# Changing a minibinder against 7-carboxy-7-deazaguanine synthase

The target was 7-carboxy-7-deazaguanine synthase (QueE) from Hyperthermus butylicus. Its site consisted mostly of loops, with prolines and other nonpolar residues lying among charged side chains.

Target sequence: MSRSARRKTSALNTVLRVVEVFASIQGEGPFTGTYSVFVRLAGCNLRCPFCDTRYAWSLEAGKPLGVEELVEEIARYEPSLVVITGGEPLLQRHPLNSLVEGLESLGLRVQLETNGILPAPARDEQLWRVYHVVSPKDVPVRVPGAKLHPSWVDYARATGRAWFKFLVANEQHVREVAEYVAKLGIPRSRVYIMPLTPEKLDMKELLELHSRIASLAVKWRLNFSPRLHLLVQLP

Starting binder, 108 residues: GSLEELFEEFAEITWEMLEHIFKADEAAKRGDEETAKKHIEEALKLSEKLLEIARKAGSPELEKLARHLHETIKEMKEAFEKGDFLRAWELMLEIADTVYEIEKIIES

The binder faced the site with helices 1 and 4, and each variant was made from the best design so far. All structures and outcomes described here were computed predictions, and binding was never measured.

## Variant 1: tryptophan in place of Phe22

Phe22, in binder helix 1, lay against target Arg47, Pro49, Arg54 and Trp57. Predicted affinity was essentially unchanged, so phenylalanine stayed. Tryptophan kept only Arg47 and Trp57 as partners, but new contacts elsewhere may have offset the losses.

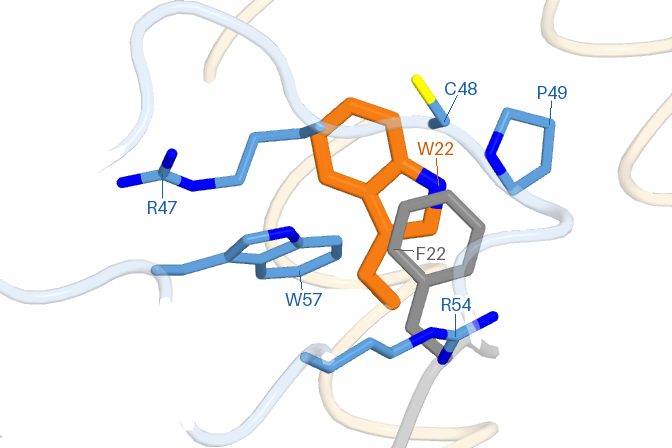
Tryptophan in place of Phe22 near target Arg47, Pro49, Arg54 and Trp57, with the old side chain gray, the new one orange and target residues blue. Dashes in these pictures mark polar contacts in a single prediction; some don't hold up in repeat predictions, and the text doesn't count them.

## Variant 2: tyrosine in place of Glu26, isoleucine in place of Ala96

Glu26 in helix 1 formed a salt bridge with target Arg54, while Ala96 in helix 4 touched target Pro49. The variant was inferior by the score and was dropped. It could not be placed reliably on the target. Either the lost charge pair or crowding by the branched isoleucine could have been responsible.

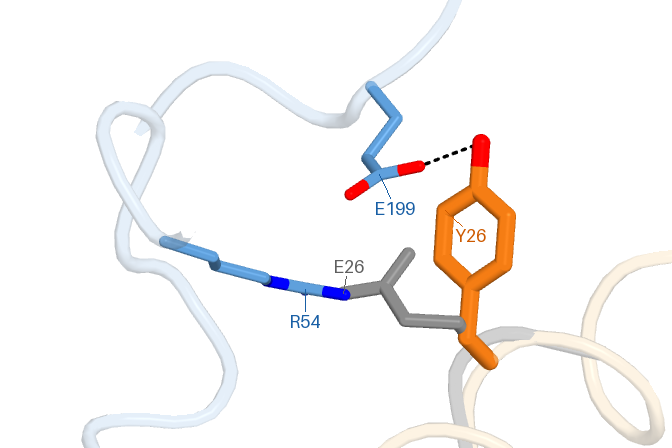
Tyrosine in place of Glu26, with target Arg54 and Glu199 and the old binder overlaid on the new pose.

## Variant 3: isoleucine in place of Leu93, serine in place of Ala96, aspartate in place of Glu107

Along helix 4, Leu93 contacted target Pro49 and Phe50, Ala96 also met Pro49, and Glu107 had no consistent partner. Predicted affinity increased greatly, and all three changes were carried forward.

Ile93 now touched target Pro49 and Val141. Ser96 retained Pro49 and hydrogen-bonded to the backbone of target Arg142, whose side chain gained a salt bridge with binder Asp97. A small hydroxyl group securing this loop was a plausible cause, although serine was not tested alone.

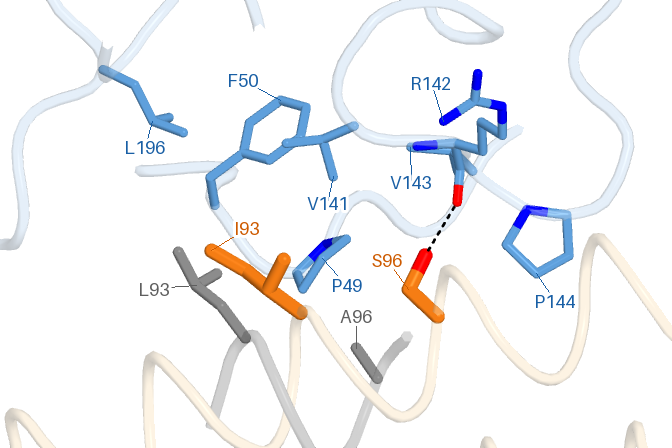
Isoleucine in place of Leu93 and serine in place of Ala96, near target Pro49, Phe50, Val141 and Arg142.

## Variant 4: histidine in place of Lys29, leucine in place of Ile93

Lys29 in helix 1 sat near the like charge of target Arg54 but formed a salt bridge with target Glu199. Binder Ile93 touched target Pro49 and Val141. A large decrease in predicted affinity ruled the pair out, and the binding geometry became uncertain. Since the starting design had accommodated leucine, suspicion fell on histidine, which is shorter than lysine and usually uncharged.

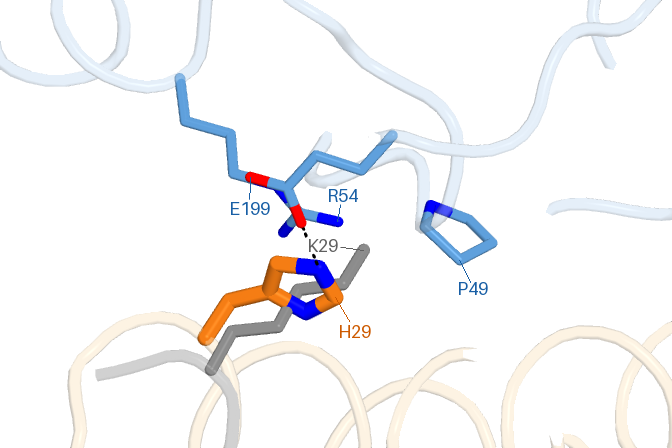
Histidine in place of Lys29, with target Pro49, Arg54 and Glu199 and the old binder overlaid on the new pose.

## Variant 5: tryptophan in place of Ser96, glutamate in place of Tyr100

Binder Ser96 linked target Pro49 and the Arg142 backbone. One turn along, Tyr100 covered target Asp138, Arg142, Val143 and Pro144. This variant was far inferior by the score and was discarded. No dependable arrangement of the complex emerged. Tryptophan may have been too bulky, and glutamate probably made a poor substitute for a broad aromatic ring.

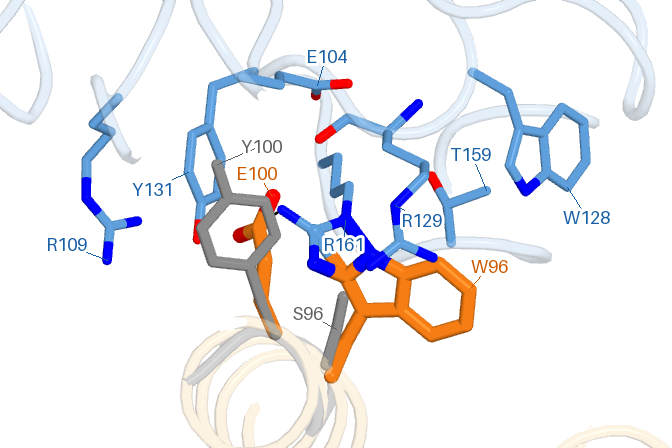
Tryptophan in place of Ser96 and glutamate in place of Tyr100, with target Arg109, Trp128, Arg129 and Tyr131 and the old binder overlaid on the new pose.

## Variant 6: tyrosine in place of Leu18, tryptophan in place of Lys104

Leu18 in helix 1 only grazed target Pro144, and Lys104 in helix 4 made no lasting target contact. Predicted affinity increased, and both changes were kept. Tyr18 rested against Pro144 and hydrogen-bonded to the backbone of target Arg47, whereas Trp104 found no partner. Tyrosine was thus the likelier contributor, offering both a ring suited to proline and a hydroxyl group.

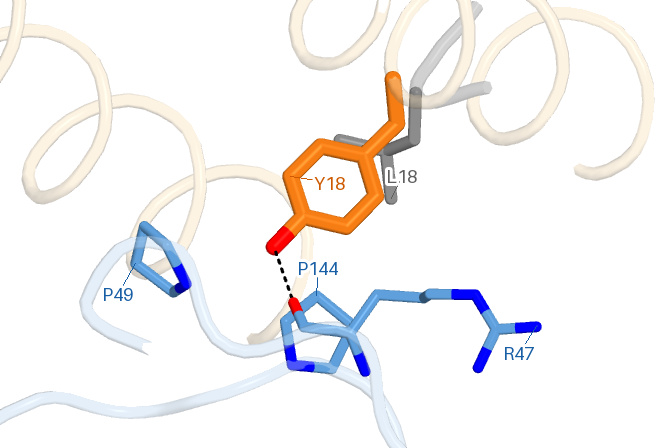
Tyrosine in place of Leu18, near target Arg47, Pro49 and Pro144.

## Variant 7: tryptophan in place of Phe22, lysine in place of Trp104, glutamate in place of Asp107

Binder Phe22 nestled among target Arg47, Cys48, Pro49, Arg54 and Trp57, while the other two positions lacked stable target contacts. The combination proved inferior by the score and was set aside. Trp22 reached the same five residues, so the contacts did not explain the decrease.

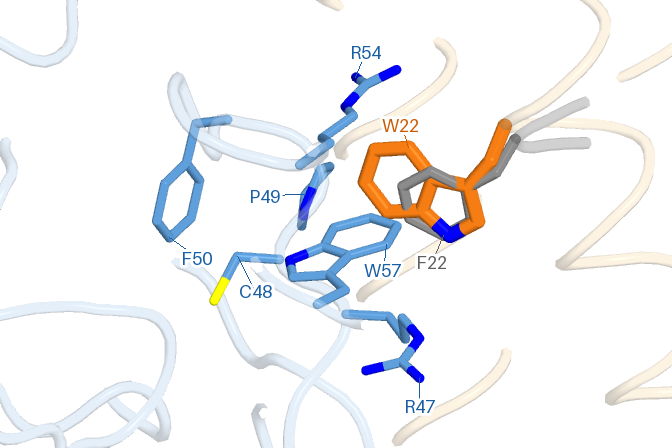
Tryptophan in place of Phe22, near target Arg47, Cys48, Pro49, Arg54 and Trp57.

## Variant 8: glutamate in place of Met92, methionine in place of Glu101

In helix 4, Met92 leaned on target Pro49 and Glu101 formed a salt bridge with target Arg142. Predicted affinity decreased sharply, and neither change was retained.

Glu92 still touched Pro49 and gained a salt bridge with target Arg54, but Met101 scarcely reached Arg142, and binder Trp89 lost target Thr197. The broken Arg142 bridge, the cost of partly burying a charge beside proline, or both may have outweighed the gain.

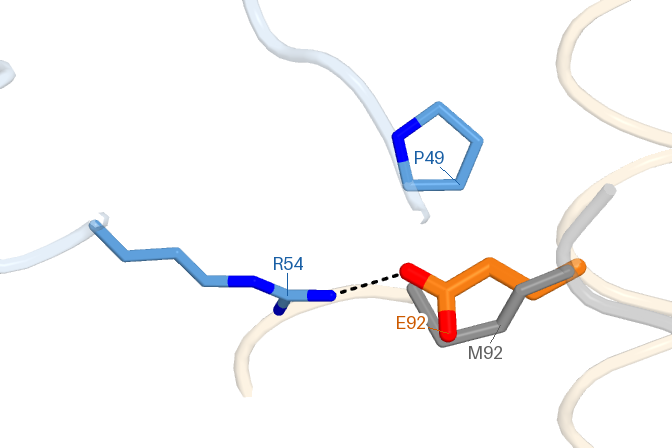
Glutamate in place of Met92, near target Pro49 and Arg54.

## Variant 9: histidine in place of Lys29, leucine in place of Ile93, glutamate in place of Tyr100

Binder Lys29 paired with target Glu199, Ile93 met target Pro49 and Val141, and Tyr100 lay across the loop bearing target Asp138 and Pro144. By the score, the result was far inferior, leaving the best design so far in place. Its position on the target was unresolved, as in variants 4 and 5, which again suggested a need for Lys29, Tyr100 or both.

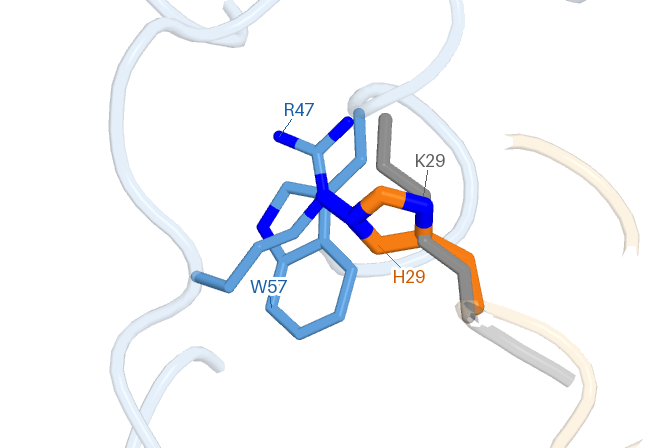
Histidine in place of Lys29, with target Arg47 and Trp57 and the old binder overlaid on the new pose.

## Variant 10: leucine in place of Ile93, lysine in place of Trp104, glutamate in place of Asp107

Of these binder residues, only Ile93 consistently touched the target, at Pro49 and Val141. A slight increase in predicted affinity made this the best design so far.

Leu93 kept both partners and added target Phe50. Binder Glu26 formed a salt bridge with target Arg54, and binder Glu101 settled against target Arg142. These small adjustments may have accounted for the gain. Variant 7 had shared the changes at 104 and 107, pointing to Trp22 as its liability, although tryptophan had been neutral in the starting design.

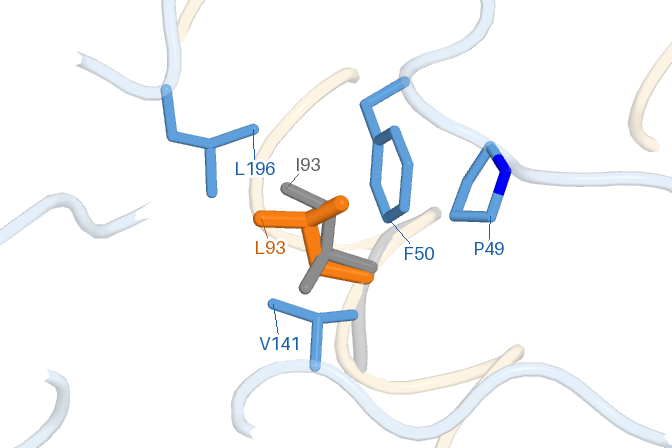
Leucine in place of Ile93, near target Pro49, Phe50, Val141 and Leu196.

## Variant 11: aspartate in place of Glu26

Binder Glu26 was paired with target Arg54. Predicted affinity held about level, and glutamate remained. Aspartate preserved the salt bridge, suggesting that either length of acidic side chain could serve.

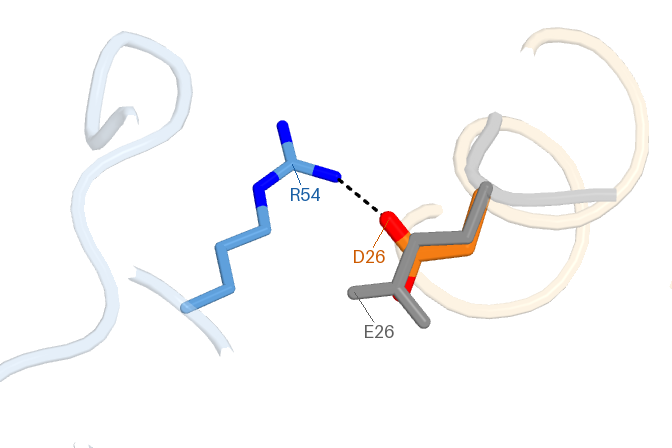
Aspartate in place of Glu26, near target Arg54.

## Variant 12: glutamine in place of Glu19, aspartate in place of Glu26, isoleucine in place of Leu93

Glu19 in helix 1 had no regular target partner, Glu26 bridged to target Arg54, and Leu93 touched target Pro49, Phe50 and Val141. Neither superior nor inferior by the score, the variant was not adopted. Gln19 remained unengaged, Asp26 kept the bridge, and Ile93 lost Phe50, apparently at little cost.

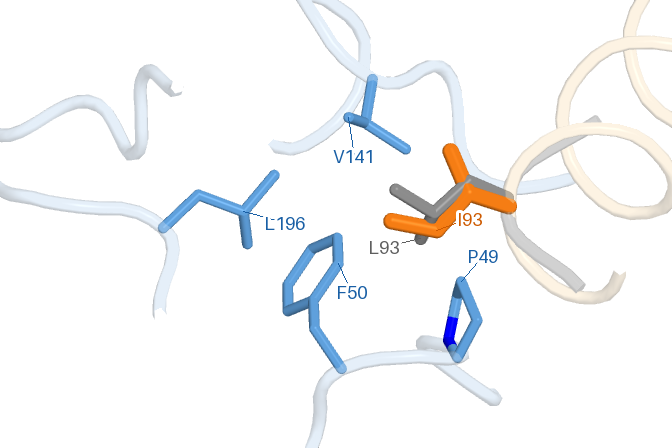
Isoleucine in place of Leu93, near target Pro49, Phe50, Val141 and Leu196.

## Variant 13: phenylalanine in place of Leu86, isoleucine in place of Leu93

In helix 4, Leu86 contacted target Pro198, and Leu93 met target Pro49, Phe50 and Val141. There was no appreciable shift in predicted affinity, so both leucines stayed. Ile93 again lost Phe50, while Phe86 touched only Pro198, suggesting that the larger ring had little more to reach.

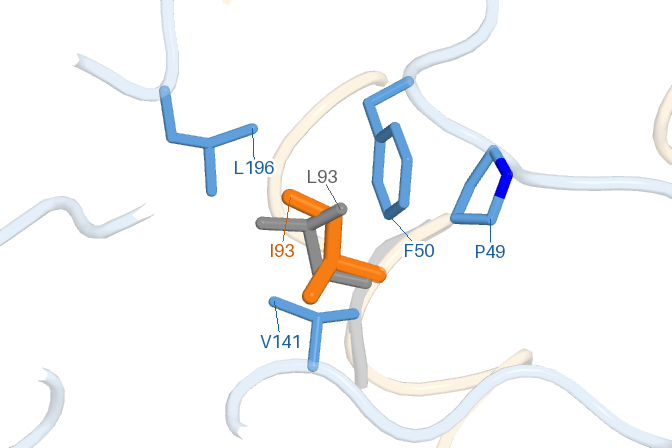
Isoleucine in place of Leu93, shown with target Pro49, Phe50, Val141 and Leu196.

## Variant 14: glutamine in place of Tyr100

Binder Tyr100 spanned target Asp138, Arg142, Val143 and Pro144. Predicted affinity decreased, and tyrosine was retained. Glutamine no longer reached Asp138, and binder Glu101 lost its packing against Arg142. This single change supported the inference that the loop favored a broad ring over a flexible polar chain.

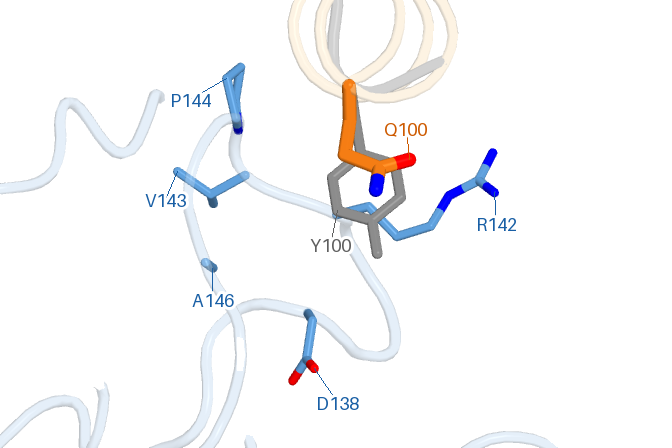
Glutamine in place of Tyr100, near target Asp138, Arg142, Val143 and Pro144.

## The final design and the target's preferences

Variant 10 was the best overall, far superior to the start by the score, with a confidently predicted interface. Its only net changes were tyrosine in place of Leu18 and serine in place of Ala96.

Final sequence: GSLEELFEEFAEITWEMYEHIFKADEAAKRGDEETAKKHIEEALKLSEKLLEIARKAGSPELEKLARHLHETIKEMKEAFEKGDFLRAWELMLEISDTVYEIEKIIES

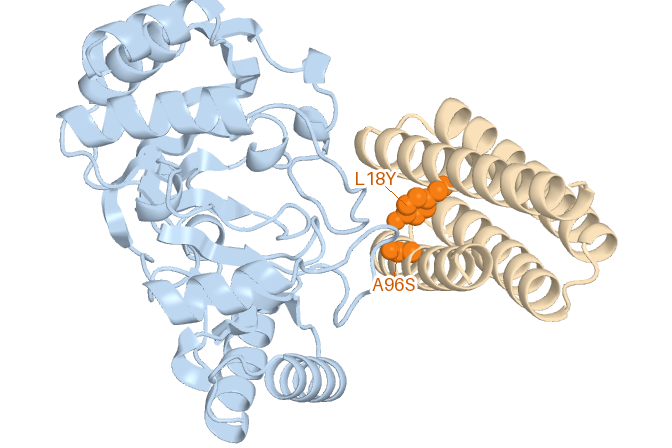
The final complex, with the target pale blue, the binder pale orange and side chains differing from the start as orange spheres.

The predictions favored side chains that combined packing with hydrogen bonds to the target's loop backbone, namely tyrosine at binder position 18 and a small serine at 96. They also favored aromatic rings at binder Phe22 and Tyr100, with Met92 and either leucine or isoleucine at 93 against target Pro49. Binder Trp89 and a nonpolar residue at 86 covered target Pro198.

Around this core, the preferred designs matched charges: binder acids at 25 and 26 for target Arg54, acids at 97 and 101 for target Arg142, and lysine at 29 for target Glu199. The predictions argued against glutamine at binder position 100 and found no advantage in tryptophan at 22. Less certainly, because the changes came in combinations, they disfavored bulk at 96, glutamate at 92 or 100, and removal of the charge at 26, 29 or 101.